Fitting a minibinder to a helical face of a TetR/AcrR family regulator

The site on this bacterial TetR/AcrR family transcriptional regulator posed a problem of mixed chemistry. Leucine, valine, alanine and phenylalanine lay along its helices among histidines and charged side chains, so a binder had to cover nonpolar surface while accommodating polar groups that are costly to strip of water. All structures and binding effects here were computed rather than measured, and may be mistaken.

Target sequence: MATHPRFGTAKARQARPVEPGTTEPARQLLNRGQRRAQILAAAATSFARGGYAATSMDDVAAAAGITKLIVYRHFDSKAALYEAILHEVHGRLAEEFVKGLNLGDRRGVAVRALMTVARENPDGFRLLIVHAPREEAFAEYAEHFRDLMYTAAEHLVGETVPDAVLRAWATRTLVGYVADAVLAWLEVGDPERDDELIENATLGLHALYGTWSSGPDEPRE

Starting binder, 67 residues: MKEVLEKILEILENSDEFSEEEIEEIKELIDDSDDGEVNAALIVMAPYSPSRKDVLIKEIKKMLKKL

Modelled complex:
């Protein structure tokens, strides 16, 4: 059985519980990786809607359609489960940033990465960007993640904003802009038109950046 | 940039976990690089731990083939 759980060749599953007619083979026993993903998804929805403090491991188990015992086999605590969701979103963002570098046109890599992950896992994305900063137990993780995004954005802006203070301010502002553009689109946008969000938000990003990096057309007073 | 990516790939392929020392080494390599898009991606990637290491290695190898 030593294969990677992510390579989706269905393994033969057989015996299911004595619940006749309630399942197809598709309810088959999930391998550990598939079970983990099931739990993470249910937890992300539960935490995003009910909050960290008000959500119990029983709530997560119920939402996932499994026992609390099974949840505890994968996650030692509610905090570990919440952190695992944040790690999953962060990892997906990292993957999409790197994939963006391998595309022919690198403009919009940041917006595309965020929009792709946000569409794929909107509750996990909201946990990382919106909720975790406001949860005492996870605020440090969320701050560290934001600092990474600020540092990354500074590398994308580069030396075209040569003043260090203005560059730091600009990169923080642009990170906030992109995050809010994606969050707003999750709320009011059309999922079939995500490429339009990516294009428009990227154009807005460059317009803001262009204003600050080349200096205004007006002399300073 | 090719040299920076090759060093990062070496770290990723030879380490089962990112130690604090390896994270600092990656940051130092990034500071020496002048490709802003690559640096940004590596900064986001660096503290992300090894559960996605194989995907990151695959994408870095693709970048090296294009260089």
């Amino acid at each position: 059985m030593a294969t990677h759980p992510r390579f989706g060749t269905a393994k033969a599953r057989q015996a299911r519980p004595v619940e006749p007619g309630t399942t197809e083979p598709a309810r088959q026993l999930l391998n550990r990786g598939q079970r983990r993903a099931q739990i993470l998804a249910a937890a992300a929805t539960s935490f995003a809607r009910g909050g960290y403090a008000a959500t119990s491991m029983d709530d997560v188990a119920a939402a996932a359609g499994i026992t609390k015992l099974i949840v505890y086999r994968h996650f030692d605590s509610k905090a570990a489960l919440y952190e695992a969701i944040l790690h999953e979103v962060h990892g997906r963002l990292a993957e999409e940033f790197v994939k963006g570098l391998n595309l022919g046109d690198r403009r919009g890599v940041a917006v595309r990465a965020l929009m792709t992950v946000a569409r794929e896992n909107p509750d996990g994305f909201r946990l990382l960007i919106v909720h975790a900063p406001r949860e005492e137990a996870f605020a440090e993780y969320a701050e560290h993640f934001r600092d990474l995004m600020y540092t990354a954005a500074e590398h994308l802006v580069g030396e075209t904003v040569p003043d260090a203070v203005l560059r730091a301010w600009a990169t923080r502002t642009l990170v906030g802009y992109v995050a809010d553009a994606v969050l707003a689109w999750l709320e009011v946008g059309d999922p079939e038109r995500d490429d339009e969000l990516i294009e428009n938000a990227t154009l807005g990003l460059h317009a803001l950046y262009g204003t600050w990096s080349s200096g205004p057309d007006e002399p300073r007073e | 940039m090719k040299e920076v990516l090759e060093k990062i790939l070496e770290i990723l392929e030879n380490s089962d976990e990112f130690s604090e020392e390896e994270i600092e080494e990656i940051k130092e390599l990034i500071d020496d690089s002048d490709d802003g898009e690559v640096n940004a991606a590596l900064i986001v990637m660096a503290p992300y731990s090894p559960s996605r290491k194989d995907v990151l290695i695959k994408e870095i190898k693709k970048m090296l083939k294009k260089l």

The binder met the target mainly through its third and fourth helices and the loop between them. Each candidate was made from the template, meaning the best design up to that point. Edits always refer to the binder, and the residues they faced are marked as the target's.

1. A40G and R52S shortened two binder side chains. Ala40, in helix 3, had rested against target Ala152 and Leu156, while Arg52, in helix 4, had formed salt bridges with target Glu88 and Glu95. In terms of predicted binding, the pair made the binder far inferior to the template. No reliable bound arrangement emerged. Serine was probably too short to reach the glutamates, and glycine may have cost both packing and helix stability.

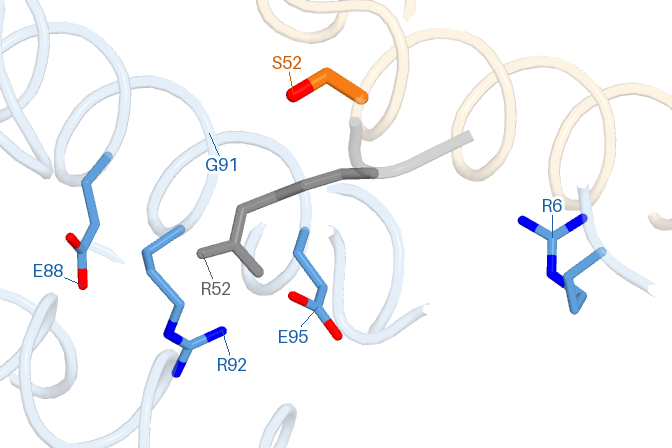
R52S beside target Glu88, Arg92 and Glu95, with the old side chain gray, the new one orange and target residues blue. These views use one predicted model apiece and draw its polar contacts as dashes; some don't hold up in repeat predictions, and the text doesn't count them.

2. I43V and R52K changed binder Ile43, which had lain in helix 3 against target Leu148, Thr151, Ala152 and His155, and the glutamate-bridging Arg52. Judged against the template, this candidate's modelled hold was looser. Its placement was uncertain. Valine offers less surface, and lysine keeps the charge without arginine's broad hydrogen-bonding group, so either could have contributed.

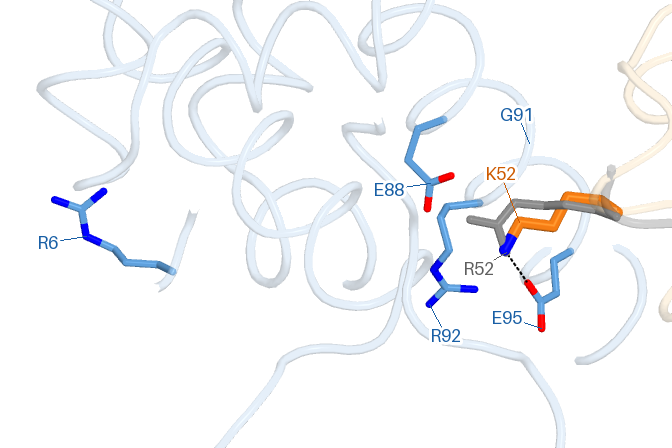
R52K with target Glu88, Gly91, Arg92 and Glu95.

3. Y48F and L56F introduced two phenylalanines. Binder Tyr48, in the loop, had touched target Gly91, and Leu56, in helix 4, had only grazed target Val98. The predicted effect was to strengthen binding, and this became the template. Phe48 now lay against target His87, His90, Gly91 and Ala94, and Phe56 against target Ala94, Glu95 and Val98. Together the rings apparently covered enough of that helix to outweigh losing binder Val44's backbone hydrogen bond to target His90 and Arg52's contact with target Arg92.

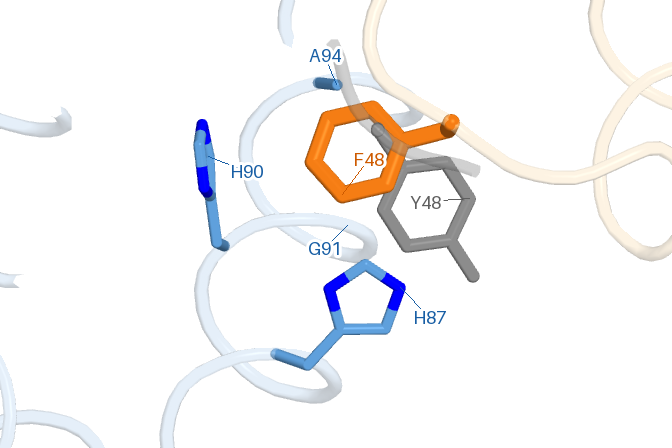
Y48F beside target His87, His90, Gly91 and Ala94.

4. F56Y added a hydroxyl to the ring lying on target Ala94, Glu95 and Val98. E59K reversed the charge of binder Glu59, in helix 4, which had touched target Val98 and Lys99 and hydrogen-bonded to target Asn102. Computed affinity moved sharply downward, with no dependable structure to inspect. The new lysine may have been repelled by target Lys99, or the hydroxyl may have been awkward to bury.

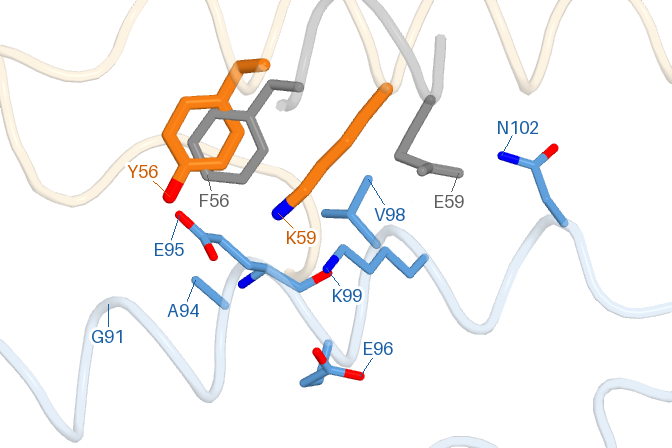
E59K and F56Y laid onto the template's pose, near target Ala94, Glu95, Val98, Lys99 and Asn102.

5. K27S changed a helix 2 residue with no lasting target contact, and E37L replaced a helix 3 glutamate that had salt-bridged target Arg106 and touched target Leu156. This candidate was expected to bind more avidly than the template, and both edits were kept. Leu37 nestled against target Leu101, Arg106 and Leu156. Nonpolar packing plausibly paid more than the salt bridge had, although an indirect contribution from Ser27 could not be excluded.

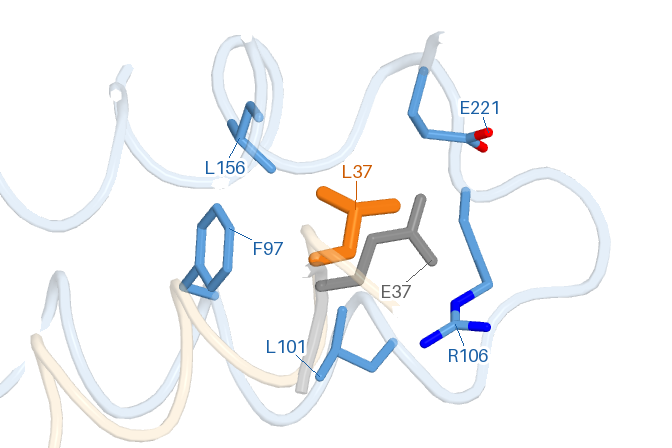
E37L among target Phe97, Leu101, Arg106 and Leu156.

6. A41D and F48H altered binder Ala41, in helix 3 against target Phe97, and the loop ring that spanned target His87 to Ala94. Predicted affinity went down steeply, and the binder could not be placed with confidence. A carboxylate pressed against a phenyl ring seemed the likelier problem, but the smaller, more polar histidine may also have packed poorly.

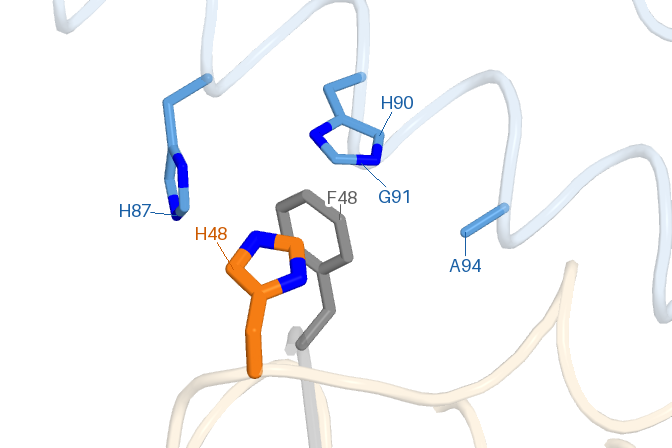
F48H laid onto the template's pose, with target His87, His90, Gly91 and Ala94.

7. G36K and I43F enlarged two helix 3 residues. Binder Gly36 had brushed target His155 and Leu156, and Ile43 had contacted target Leu148, Thr151 and Ala152. In modelled binding, the pair left the binder on par with the template, which was retained. Lys36 made only glancing contacts. Phe43 sat on target Thr151 and His155, apparently exchanging one patch for another of similar value.

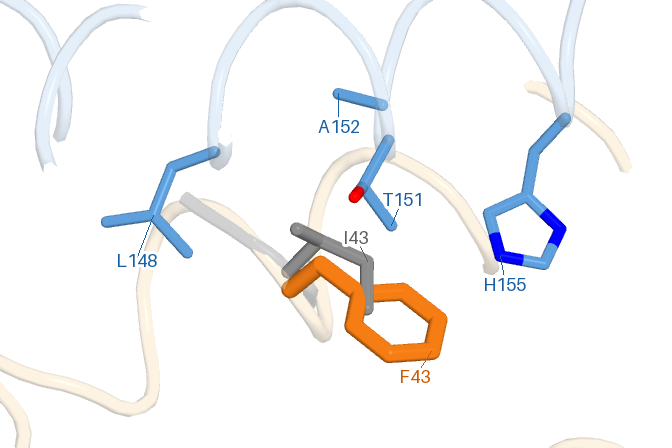
I43F beside target Leu148, Thr151, Ala152 and His155.

8. D35G removed a loop aspartate that had paired with target Arg106, and F56L replaced the ring on target Ala94, Glu95 and Val98. The predicted hold was neither firmer nor looser, so the template stayed. Gly35 made no steady contact, and Leu56 kept only target Val98. Neighbors seemed to compensate: binder Asp34 took over the salt bridge, and binder Met45 reached target Ala94 and Glu95.

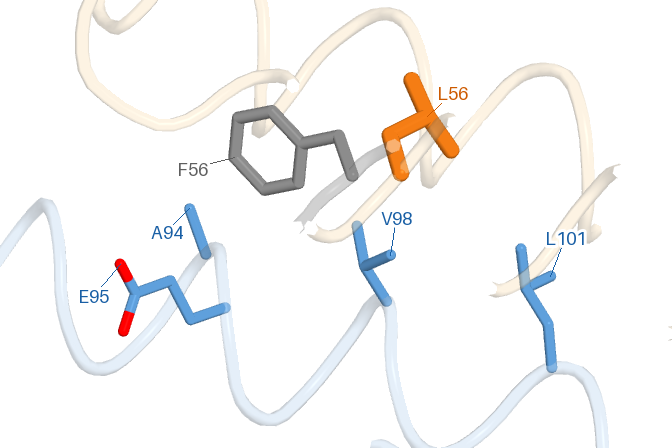
F56L with target Ala94, Glu95, Val98 and Leu101.

9. R52D reversed the charge facing target Glu88 and Glu95, while F56V shrank the side chain covering target Ala94, Glu95 and Val98. The computed effect was to weaken binding greatly. No trustworthy contacts could be read, but aspartate was probably repelled by the glutamates, and valine offers little reach and is a weak helix former.

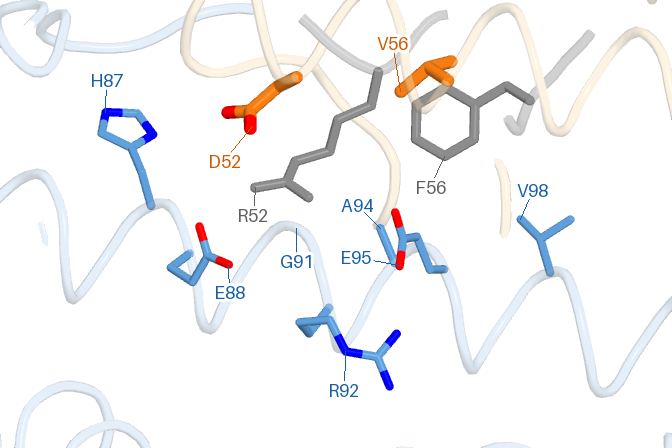
R52D and F56V near target Glu88, Ala94, Glu95 and Val98.

10. L37F, A41S, F48K and E59D came together. Binder Leu37 had touched target Leu101, Arg106 and Leu156; Ala41, target Phe97; Phe48, the patch around target Gly91; and Glu59, target Val98, Lys99 and Asn102. Predicted affinity moved far downward, and the binding geometry was unresolved. Polar groups at two nonpolar contacts, a bulkier residue at position 37 and a shorter acid at position 59 were all possible causes.

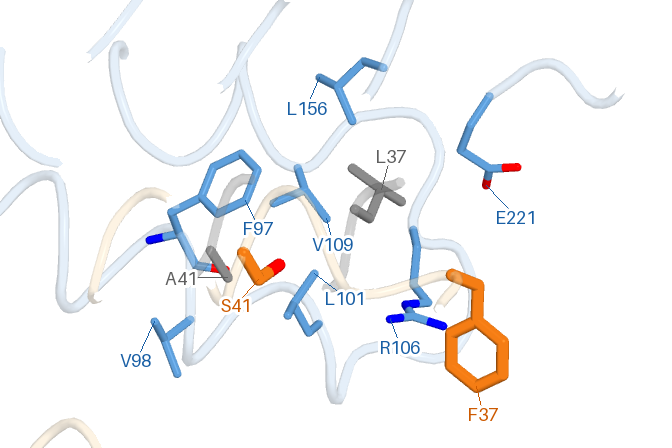
L37F and A41S laid onto the template's pose, among target Phe97, Leu101, Arg106 and Leu156.

11. L37I, R52L, K62R and M63P spanned both contact helices. Binder Leu37 had sat by target Leu101 and Leu156, and Arg52 between the target glutamates. Farther along helix 4, Lys62 and Met63 had contacted target Asn102, with Met63 also on target Leu101. This candidate was expected to bind far less avidly than the template and gave no convincing complex. Proline may have disrupted the helix, and leucine could not replace the salt bridges.

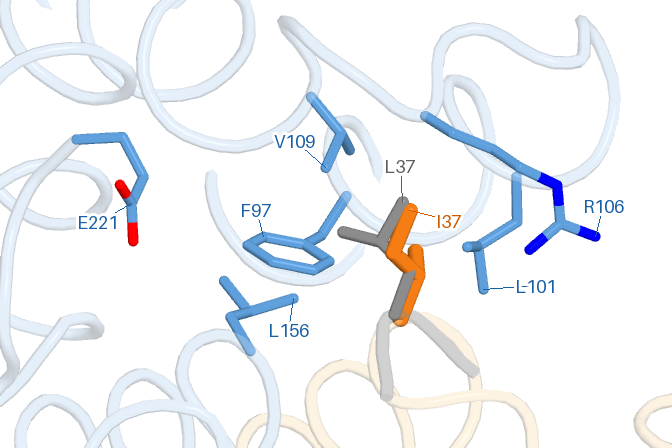
L37I among target Phe97, Leu101, Arg106, Val109 and Leu156.

12. D35N and R52N put neutral amides in place of the binder's charged partners for target Arg106, Glu88 and Glu95. Modelled affinity went down heavily, leaving the binder's position in doubt. Since Asp35 had been dispensable in candidate 8, the loss of Arg52 was the more likely cause.

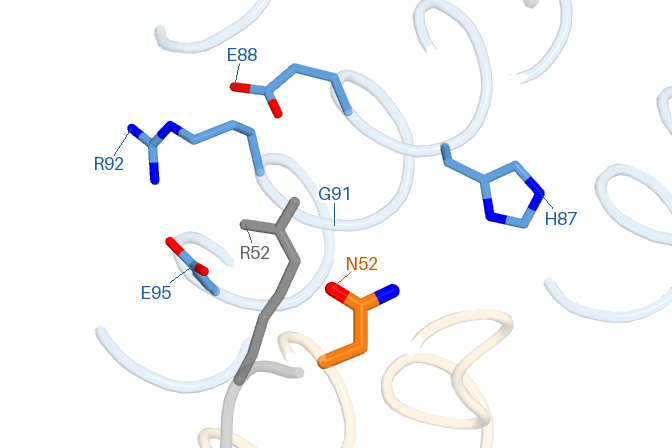
R52N beside target Glu88, Gly91, Arg92 and Glu95.

13. A41R and R52K replaced the methyl group against target Phe97 and the arginine bridging target Glu88 and Glu95. For binding, the prediction put this candidate far below the template. It yielded no credible placement. The drop was larger than that of candidate 2, which also carried R52K, suggesting that a long, charged residue fitted badly at position 41, though the templates differed.

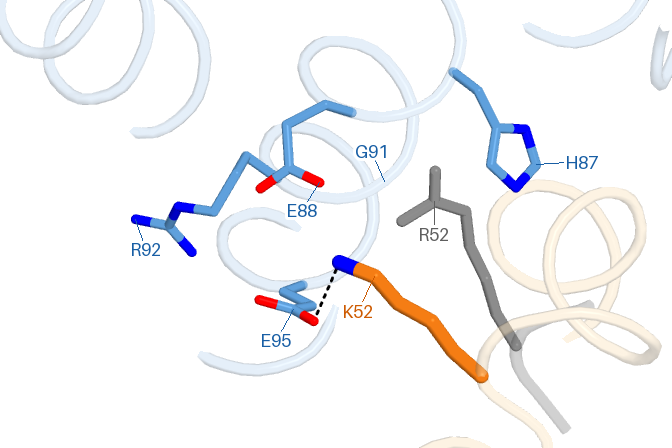
R52K near target His87, Glu88, Arg92 and Glu95.

14. G36K, V38L, A41G and I43F all fell in helix 3. Binder Gly36 had skimmed target His155 and Leu156, and Val38 target Leu101 and Arg106. Ala41 had rested on target Phe97, and Ile43 on target Leu148, Thr151 and Ala152. The predicted hold was firmer, and all four edits entered the template. Lys36 now met target Leu156 and Phe43 met target Thr151 and His155, while Leu38 and Gly41 made only faint contact. Binder Leu37 gained target Val109, Met63 settled against target Asn102, and Met45 left target Val98. Because G36K with I43F had been neutral in candidate 7, the gain seemed to need V38L, A41G or both, perhaps through a small reseating of the helix.

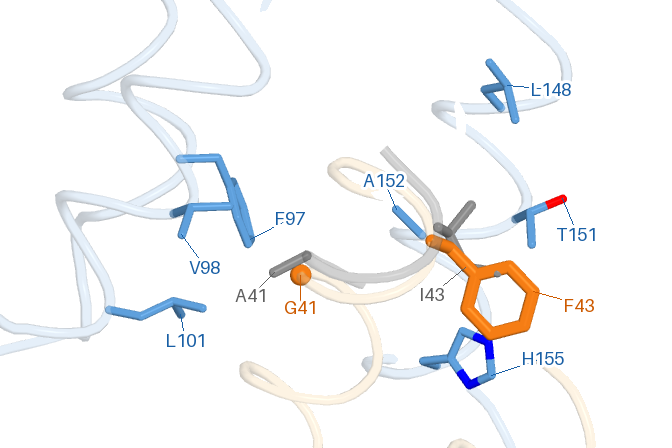
I43F and A41G with target Phe97, Val98, Leu101, Thr151 and His155.

15. L42M changed a helix 3 residue without persistent target contact, and K62E reversed the charge of the lysine lying against target Asn102. What the pair did to computed binding was weaken it severely. Met42 still made no steady contact, and Glu62 only grazed target Asn102. These small contact changes did not explain so large a drop.

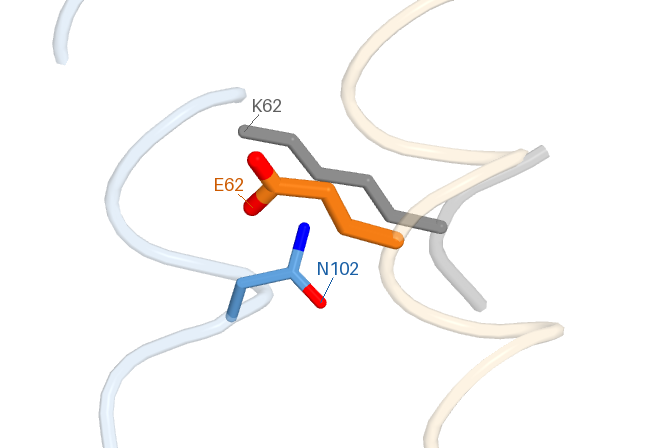
K62E beside target Asn102.

16. F48W, R52L, F56L and E59L rewrote the strip facing one target helix. Binder Phe48 had covered the patch around target Gly91, Arg52 had bridged the glutamates, Phe56 had covered target Ala94, Glu95 and Val98, and Glu59 had bonded to target Asn102. Predicted affinity moved steeply downward, with no well-defined complex. Losing the salt bridges and side-chain hydrogen bonding probably hurt, and tryptophan may have been too bulky.

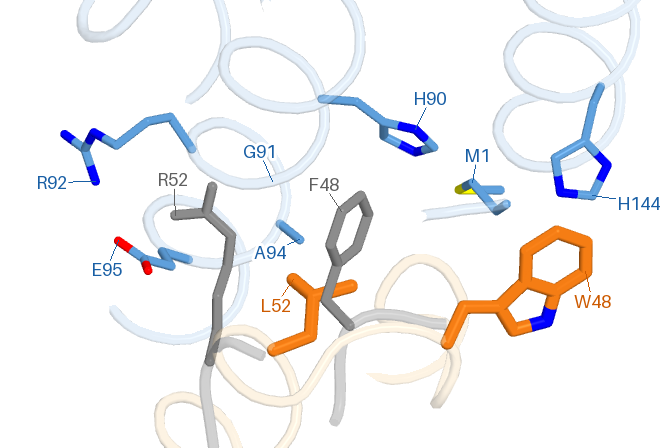
F48W and R52L laid onto the template's pose, near target His90, Gly91, Ala94 and Glu95.

17. F43L and M63A reduced the ring on target Thr151 and His155 and the methionine on target Leu101 and Asn102. This candidate was predicted to bind much less avidly than the template. Leu43 retained only target Thr151, and Ala63 made just a backbone hydrogen bond to target Asn102. Lost packing was the likely reason. Isoleucine had served about as well as phenylalanine in candidate 7's comparison, which cast some suspicion on M63A, but neither edit was tested alone.

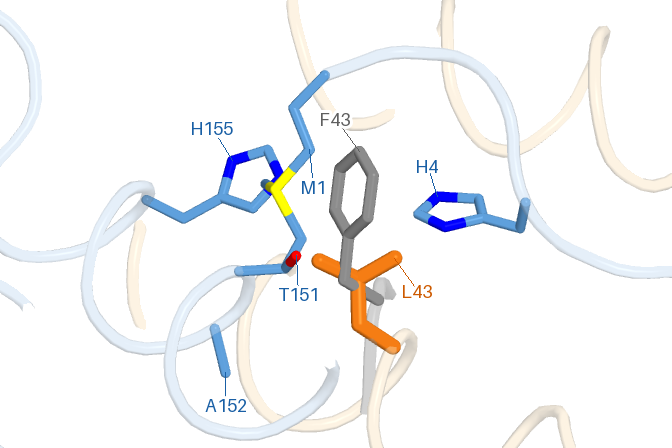
F43L beside target Thr151, Ala152 and His155.

The best design was candidate 14, which carried K27S, G36K, E37L, V38L, A41G, I43F, Y48F and L56F. It was predicted to bind far better than the starting binder, through a confidently modelled interface.

Final sequence: MKEVLEKILEILENSDEFSEEEIEEISELIDDSDDKLLNAGLFVMAPFSPSRKDVFIKEIKKMLKKL

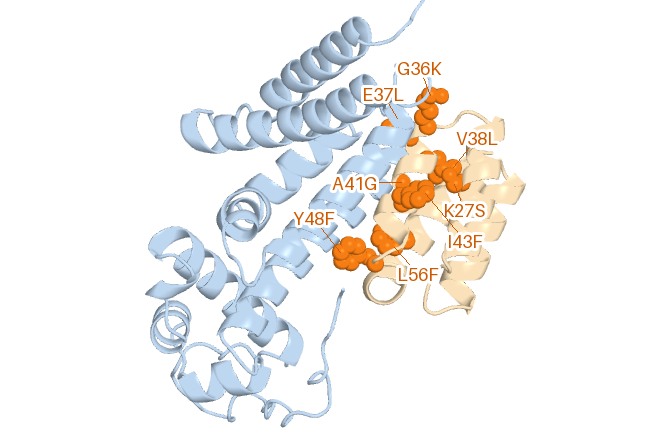
The whole final complex, with the target pale blue, the binder pale orange and side chains that differ from the start as orange spheres.

Overall, the predictions favored nonpolar packing flanked by matched polar groups. In and beside helix 4, that meant binder Phe48 over target His90 and Gly91, a sizeable hydrophobe at position 56 against target Val98, and Met63 against target Leu101. In helix 3, it meant Leu37 by target Val109 and Leu156, Ala40 and Val44 against target Phe97, phenylalanine or isoleucine at position 43, and glycine or alanine at position 41.

The favored polar partners were binder Arg52 between target Glu88 and Glu95, binder Glu59 and Lys62 by target Asn102, and a loop aspartate near target Arg106. Every candidate that replaced Arg52, Glu59 or Lys62 had weaker predicted binding, although each also carried other edits. With the same caveat, the predictions argued against polar or charged replacements for Ala41 and Phe48, and against proline or alanine at position 63.